# Shaping a minibinder against a STAS/SEC14 domain protein

The target was a STAS/SEC14 domain-containing protein from Bacteroidota, possibly a single domain of it. Its site centred on a strand available for backbone pairing, flanked by helices and loops bearing aromatic side chains.

Target sequence: MVTVERIKNAAGDIYAILSYEPNKNYLLMKWVGYSSEDEVKQASMKMIAWQQSEGVAKNCRVHVHDTKEIEGAWVGVVDWINNDMFPRCYQAGLRYNLSITSPDLFSKLSSVALQQQKSWQVPTILFESLVQAEHWISLHIKPL

Starting binder, 70 residues: MTPLEFLEEILRYYGMEAKLPELRRAWDEVARTGRPRRLELVNDDYKITVKLALRGGRVMPLVYVSDRRR

Predicted starting complex, target first:
């Protein structure tokens, strides 16, 4: 796991950590604490930029979001993710979006997350743990 | 691949092929009635929660995989 960027808000607090896992070839965003809708978009733009450069070079096909330490919900960015982010990342080789989601968060956000699945270019799968997500990656995504 | 084909591949991957008839019945029911459904499919090792809803004339799934032994 290689840290790409520790993403800070205007107050200087880290709210997201972008990392790349070379052994399983996936990009990870770990969300920490509260994030506004604009902060989520700014961090996601960094994922897009990485995918369009390093992701193409590495043939990275998977993004993972670790939301176990997240506070709040991102209902306002769902349409942007489906209509802007995913199409752009798909053109750069992204094929799967995985989320590490606690049972409580799944219960609260599942209706909104279901609305996100308007396109099947980048399907989303939710897992209770990173171990489960990595196991799925190892058996479903061919190594380089 | 269609949303249903993707969901069927997930069930097969996690050893729940025997649950495919139940999934397909729920899928068809949501398509016919528009009423959302939630399924909890289990085997010895995994629980898969599937939520289905009708959106824009299409059934859309959400899949959540958890370890049954936790």

Every structure here, and every gain, loss or tie, was a computational estimate rather than a measurement.

Residues numbered up to 70 below belong to the binder, and higher numbers to the target. At the start, V63 and V65 in the binder's third strand paired with the backbone of target L126 and E128. Binder L62 and Y64 faced F106 and L126, while the first helix covered W120, I125 and W136. Each trial made swaps in the best design so far, the parent.

## Trial 1

A variant with I to V at position 10, V to I at position 63 and R to A at position 68 was predicted to be a stronger binder than the starting design. In the third strand, I63 kept the backbone pairing with target L126 and reached I125, while V10 in the first helix moved from I125 to W136. Loop position 68 had no lasting contact either way, and Y64 lost P103 and F127. Repacking around I125 may have helped, though no swap was isolated. This became the parent.

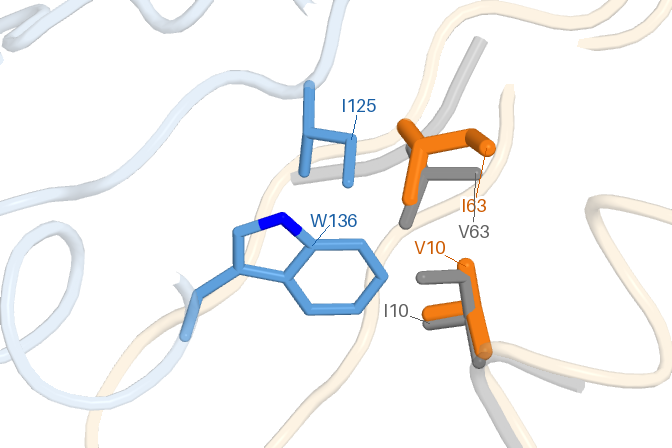
V to I at position 63 and I to V at position 10 near target I125 and W136, with old side chains gray, new ones orange and target residues blue. The close-ups each come from a single predicted structure, whose polar contacts are dashed; the discussion ignores those that don't recur across predictions.

## Trial 2

On this prediction, P to I at position 3, K to R at position 51 and D to W at position 67 would make binding much weaker. Helix position 3 still met target W120. In the second strand, R51 hydrogen-bonded to S110 instead of the F106 backbone. W67 removed a charge lying near the similarly charged E128, but traded a hydrogen bond to Q132 for simple packing. Either altered hydrogen bond could have mattered.

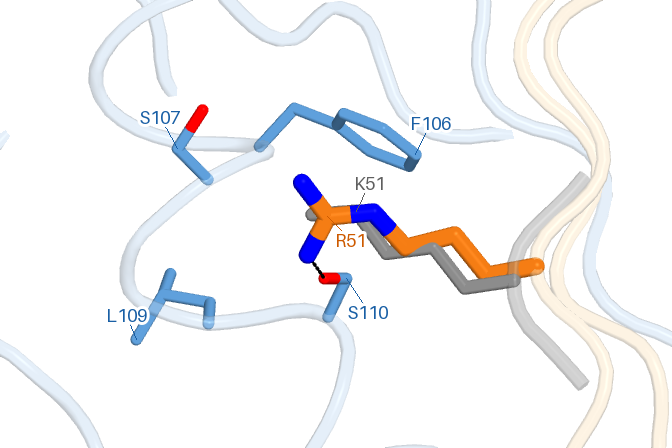
K to R at position 51, with target F106, S107, L109 and S110.

## Trial 3

Against the parent, M to L at position 1 ranked far lower for predicted binding. The terminal methionine had only grazed target W120, yet with leucine the binder could not be placed reliably. The contacts did not explain so large an effect.

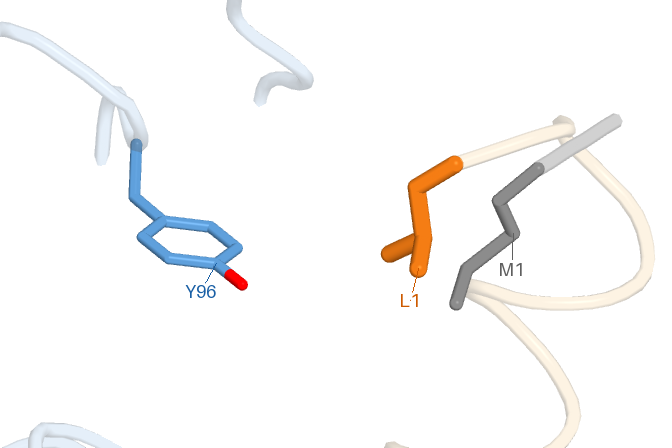
M to L at position 1, with target Y96.

## Trial 4

For R to N at position 70, modelled binding was much weaker than the parent's. The arginine, at the binder's other end, had rested against target E128, and the variant had no dependable binding position. A short, neutral amide presumably gave up the attraction to that carboxylate.

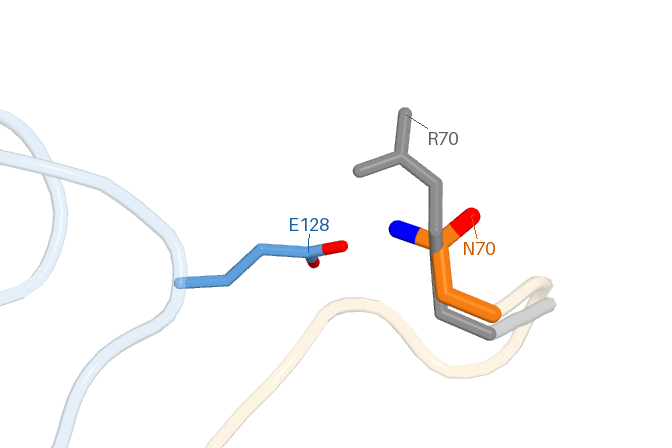
R to N at position 70, overlaid on the parent's pose beside target E128.

## Trial 5

With K to Y at position 51, P to A at position 61 and I to E at position 63, predicted binding fell sharply. In the parent, K51 hydrogen-bonded to the target F106 backbone, P61 lay against W120 and I63 against I125. No trustworthy complex emerged for the variant. Putting a carboxylate against hydrophobic I125 was a plausible cost, although the other swaps may have contributed.

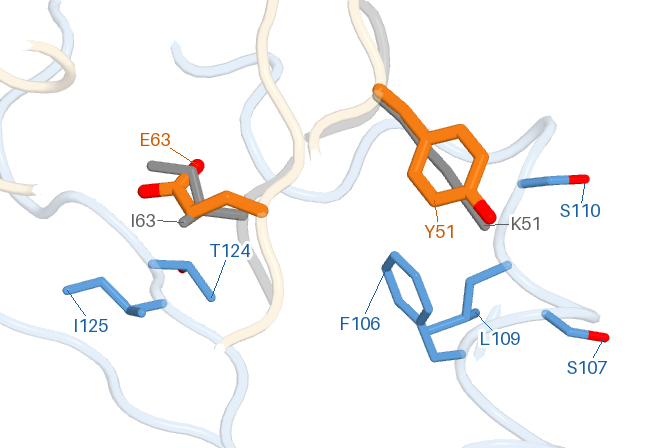
K to Y at position 51 and I to E at position 63, overlaid on the parent's pose near target F106, S110, T124 and I125.

## Trial 6

The variant with Y to D at position 13 was a stronger predicted binder than the parent. Tyrosine in the first helix had simply leaned on target H140, whereas aspartate touched and hydrogen-bonded to both W136 and H140. Their ring NH groups can donate hydrogen bonds, so a compact acceptor probably suited them. Nearby, V10 gained contact with I125 and Y14 with L139, and Y46 formed a hydrogen bond to H135. This variant became the parent.

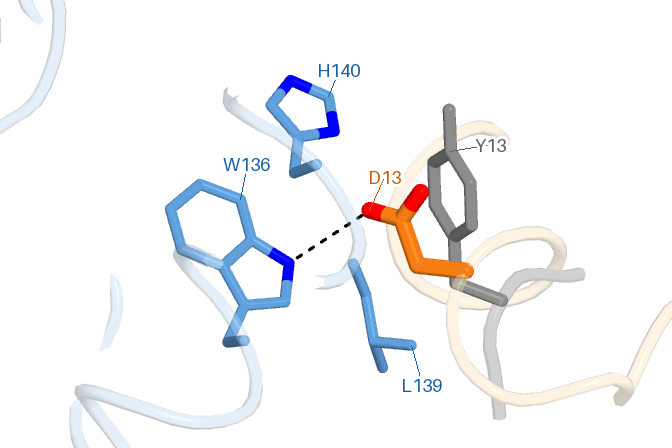
Y to D at position 13, with target W136, L139 and H140.

## Trial 7

Y to D at position 14, R to V at position 55 and I to V at position 63 were predicted to weaken binding greatly. The binder shifted on the target. D14 hydrogen-bonded to H140 but abandoned the tyrosine's packing against W136 and L139, and D13 lost its bond to W136. V55 left V112 and only brushed Q116, while V63 kept the L126 pairing but exchanged I125 for Q115 and W120. New contacts elsewhere, including D45 and Y46 against L139, apparently did not compensate.

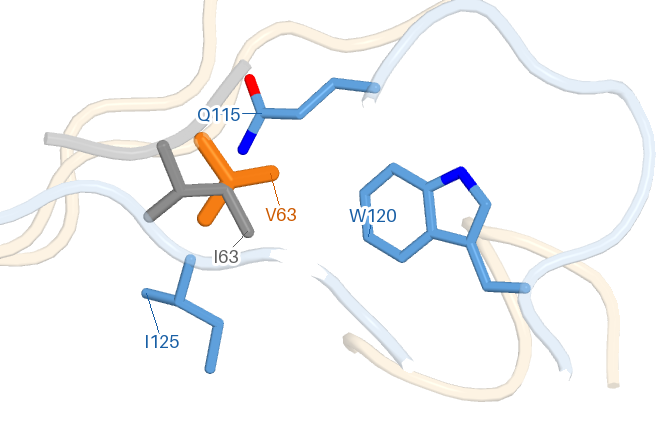
I to V at position 63, with target Q115, W120 and I125.

## Trial 8

A variant carrying K to R at position 51, M to P at position 60 and S to N at position 66 ranked below the parent for computed binding. K51 had hydrogen-bonded to the target backbone at F106, S107 and L109, and arginine went to S110 instead. Proline kept W120 but lost Q115 and the backbone bond to S111, while N66 stayed against E128. Lysine's compact ammonium group may have fitted the target backbone better, though proline, which lacks a backbone NH and distorts strands, was also suspect.

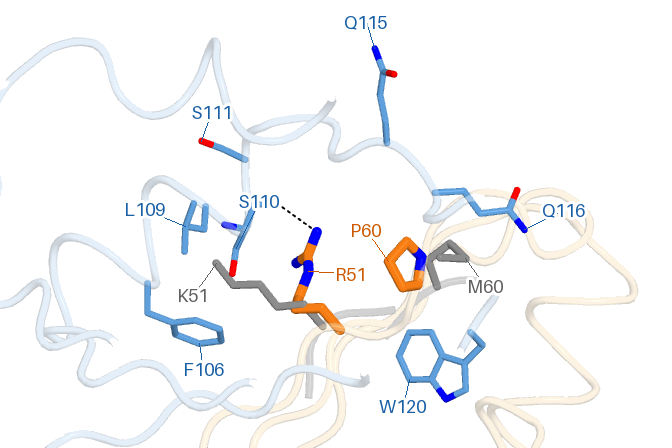
K to R at position 51 and M to P at position 60, with target F106, L109, S110, S111, Q115 and W120.

## Trial 9

For F to H at position 6, K to V at position 51 and R to S at position 58, predicted binding was weaker than the parent's. In the first helix, H6 held target W120, P123 and I125 but lost Y96 and W136. V51 met L114 and could not replace lysine's hydrogen bonds, and S58 dropped arginine's bond to the K118 backbone. The missing bonds, or a polar ring on a hydrophobic patch, could have accounted for the decline.

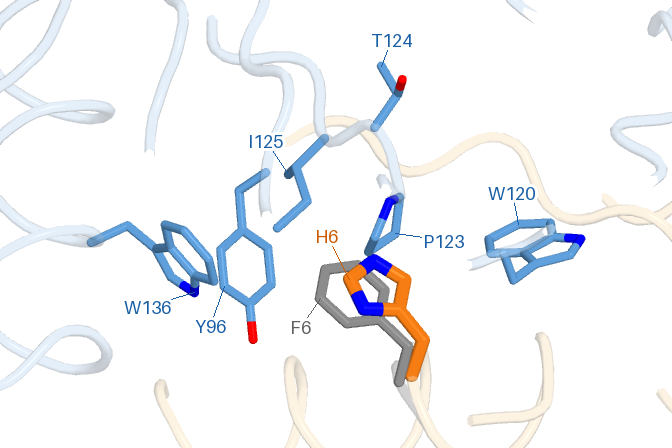
F to H at position 6, with target Y96, W120, P123, I125 and W136.

## Trial 10

With A to R at position 53, predicted binding stayed about level. Alanine in the second strand only skimmed target S111 and V112, and arginine did likewise, adding a light touch on S110. There seemed to be room for a long side chain but little for it to grip. The parent was kept.

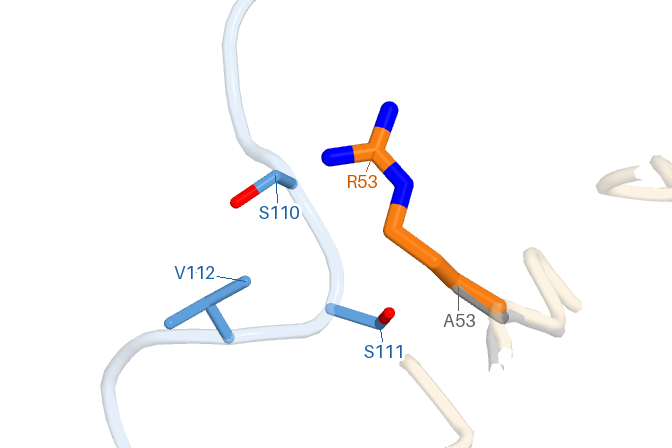
A to R at position 53, with target S110, S111 and V112.

## Trial 11

The variant with V to Y at position 10, Y to N at position 46 and M to L at position 60 was modelled as a far weaker binder than the parent. Y10 added target W136 and H140 to its I125 contact, but D13 lost its hold on W136, suggesting that the large ring crowded it out. N46 gave up the hydrogen bond and packing with H135, and L60 kept Q115 while losing S111 and W120. Any of these could have contributed.

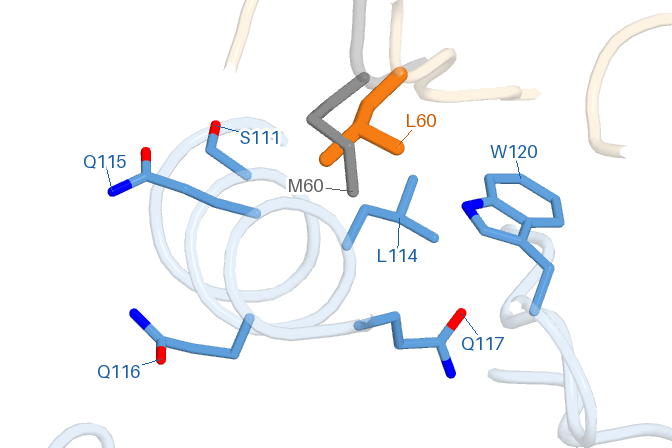
M to L at position 60, with target S111, L114, Q115 and W120.

## Trial 12

By the calculation, F to H at position 6, L to V at position 62 and S to E at position 66 would make binding much weaker. The variant's placement was uncertain, leaving only the old contacts as clues. F6 had covered the patch around target W120, L62 had nestled among F106, L114 and L126, and S66 had touched E128. Histidine may have been too polar, valine too short, or glutamate repelled by E128.

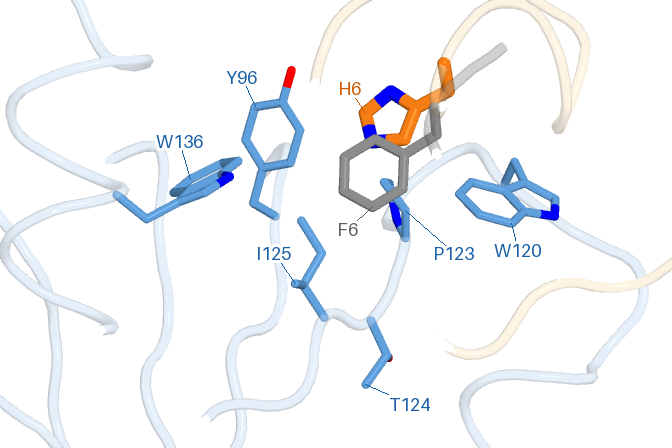
F to H at position 6, shown among target Y96, W120, P123, I125 and W136.

## Trial 13

Compared with the parent, I to K at position 63 ranked far lower for predicted binding. Isoleucine had pressed against target I125 while its backbone paired with L126, and with lysine no reliable arrangement was found. Together with the glutamate in trial 5, this single swap suggested that charge of either sign was poorly tolerated in the middle of the paired strand.

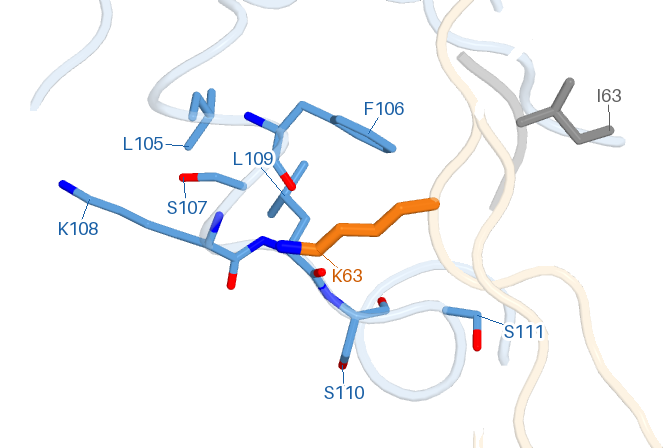
I to K at position 63, overlaid on the parent's pose, with target L105 through S111.

## Trial 14

For F to M at position 6, D to E at position 13 and L to W at position 62, computed binding was far below the parent's. M6 retained only target P123 and I125. The longer E13 still bonded to H140 and reached L139 but left W136, while Y14 lost both W136 and L139. Despite its size, W62 lost L109, S111 and L126. The chemistry was broadly conserved, so shape and reach were the likelier problems.

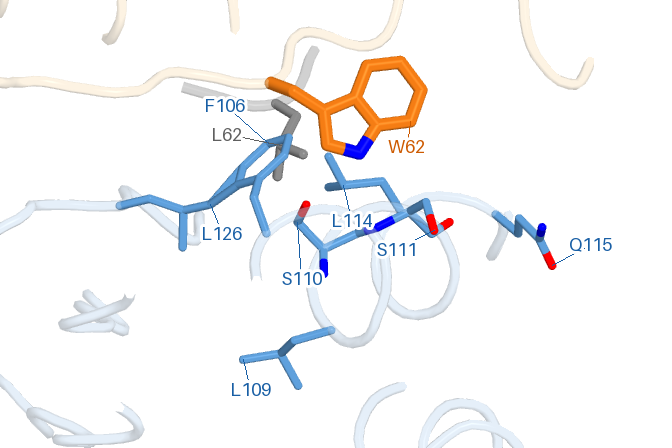
L to W at position 62, with target F106, L109, S110, S111, L114 and L126.

## Trial 15

With Y to F at position 14, modelled binding hardly moved. The ring stayed against target W136 and exchanged L139 for F127, so the hydroxyl appeared dispensable. V10 and V65 lost contact with I125, and R58 its bond to K118, without evident net cost. The swap was not carried forward.

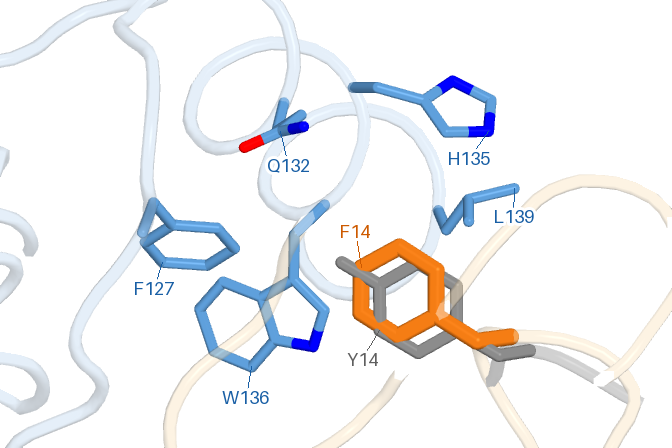
Y to F at position 14, with target F127, W136 and L139.

## Trial 16

A variant with F to Y at position 6, Y to D at position 14 and Y to I at position 64 was predicted to be a much weaker binder than the parent. It could not be positioned with confidence. Y64 had hydrogen-bonded to the target T101 backbone and spread across F106, L126, F127 and E128, a role isoleucine was unlikely to fill. D14 again removed a ring from W136, and Y6 added a hydroxyl at a largely hydrophobic patch. Their effects could not be separated.

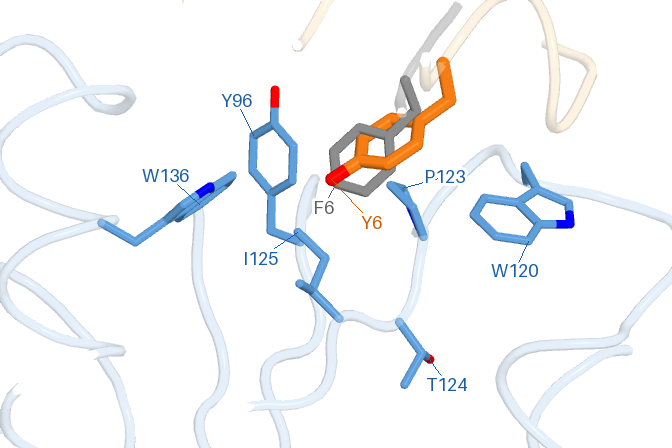
F to Y at position 6, with target Y96, W120, P123, I125 and W136.

## Trial 17

On this prediction, F to V at position 6 would make little difference to binding. Valine kept target W120 and P123 but lost Y96, I125 and W136. The ring's wider reach therefore seemed unnecessary, and the earlier losses involving this position more probably came from polarity or the accompanying swaps. The parent was retained.

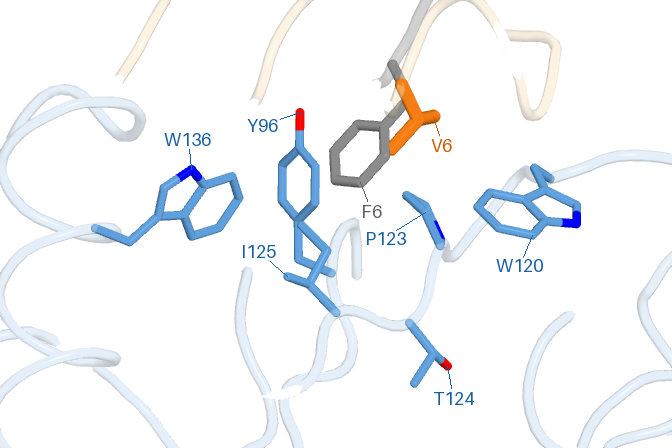
F to V at position 6, with target Y96, W120, P123, I125 and W136.

## The final design

The best design came from trial 6 and ranked far above the start for predicted binding. It carried I to V at position 10, Y to D at position 13, V to I at position 63 and R to A at position 68, and its interface was modelled with confidence.

Final sequence: MTPLEFLEEVLRDYGMEAKLPELRRAWDEVARTGRPRRLELVNDDYKITVKLALRGGRVMPLIYVSDARR

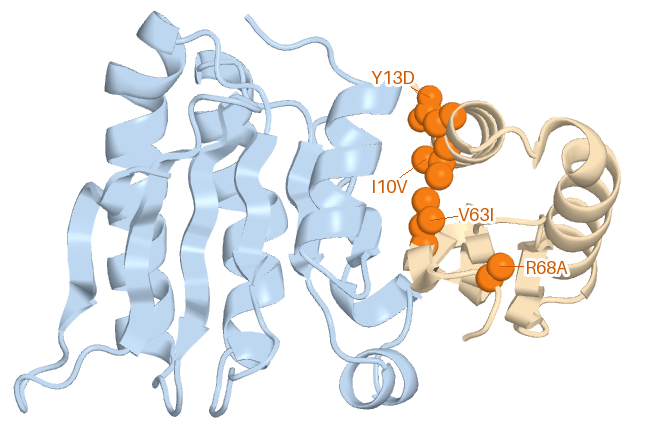
The final complex, with the target pale blue, the binder pale orange and side chains differing from the start as orange spheres.

## What this target wants

The predictions favored a binder strand paired through positions 63 and 65 with target L126 and E128, with hydrophobic side chains on both faces. That meant isoleucine at 63 against I125, leucine at 62 between F106 and L114, and tyrosine at 64 reaching the T101 backbone. In the first helix they favored aspartate at 13 for W136 and H140, the only gain traced to a single swap, beside an aromatic ring at 14. Position 6 accepted phenylalanine or valine, and position 53 alanine or arginine.

Around this core, the predictions favored keeping binder K51 for backbone hydrogen bonds, Y46 for H135 and M60 for Q115 and W120, although these, like L62 and Y64, were changed only in combination. Single swaps argued for keeping R70, which formed a salt bridge with E128 in the final model, and M1, for reasons that remained unclear. The clearest thing to avoid was charge at position 63. More tentatively, the predictions disfavored aspartate at 14, a bulky ring at 10 or 62, and proline at 60.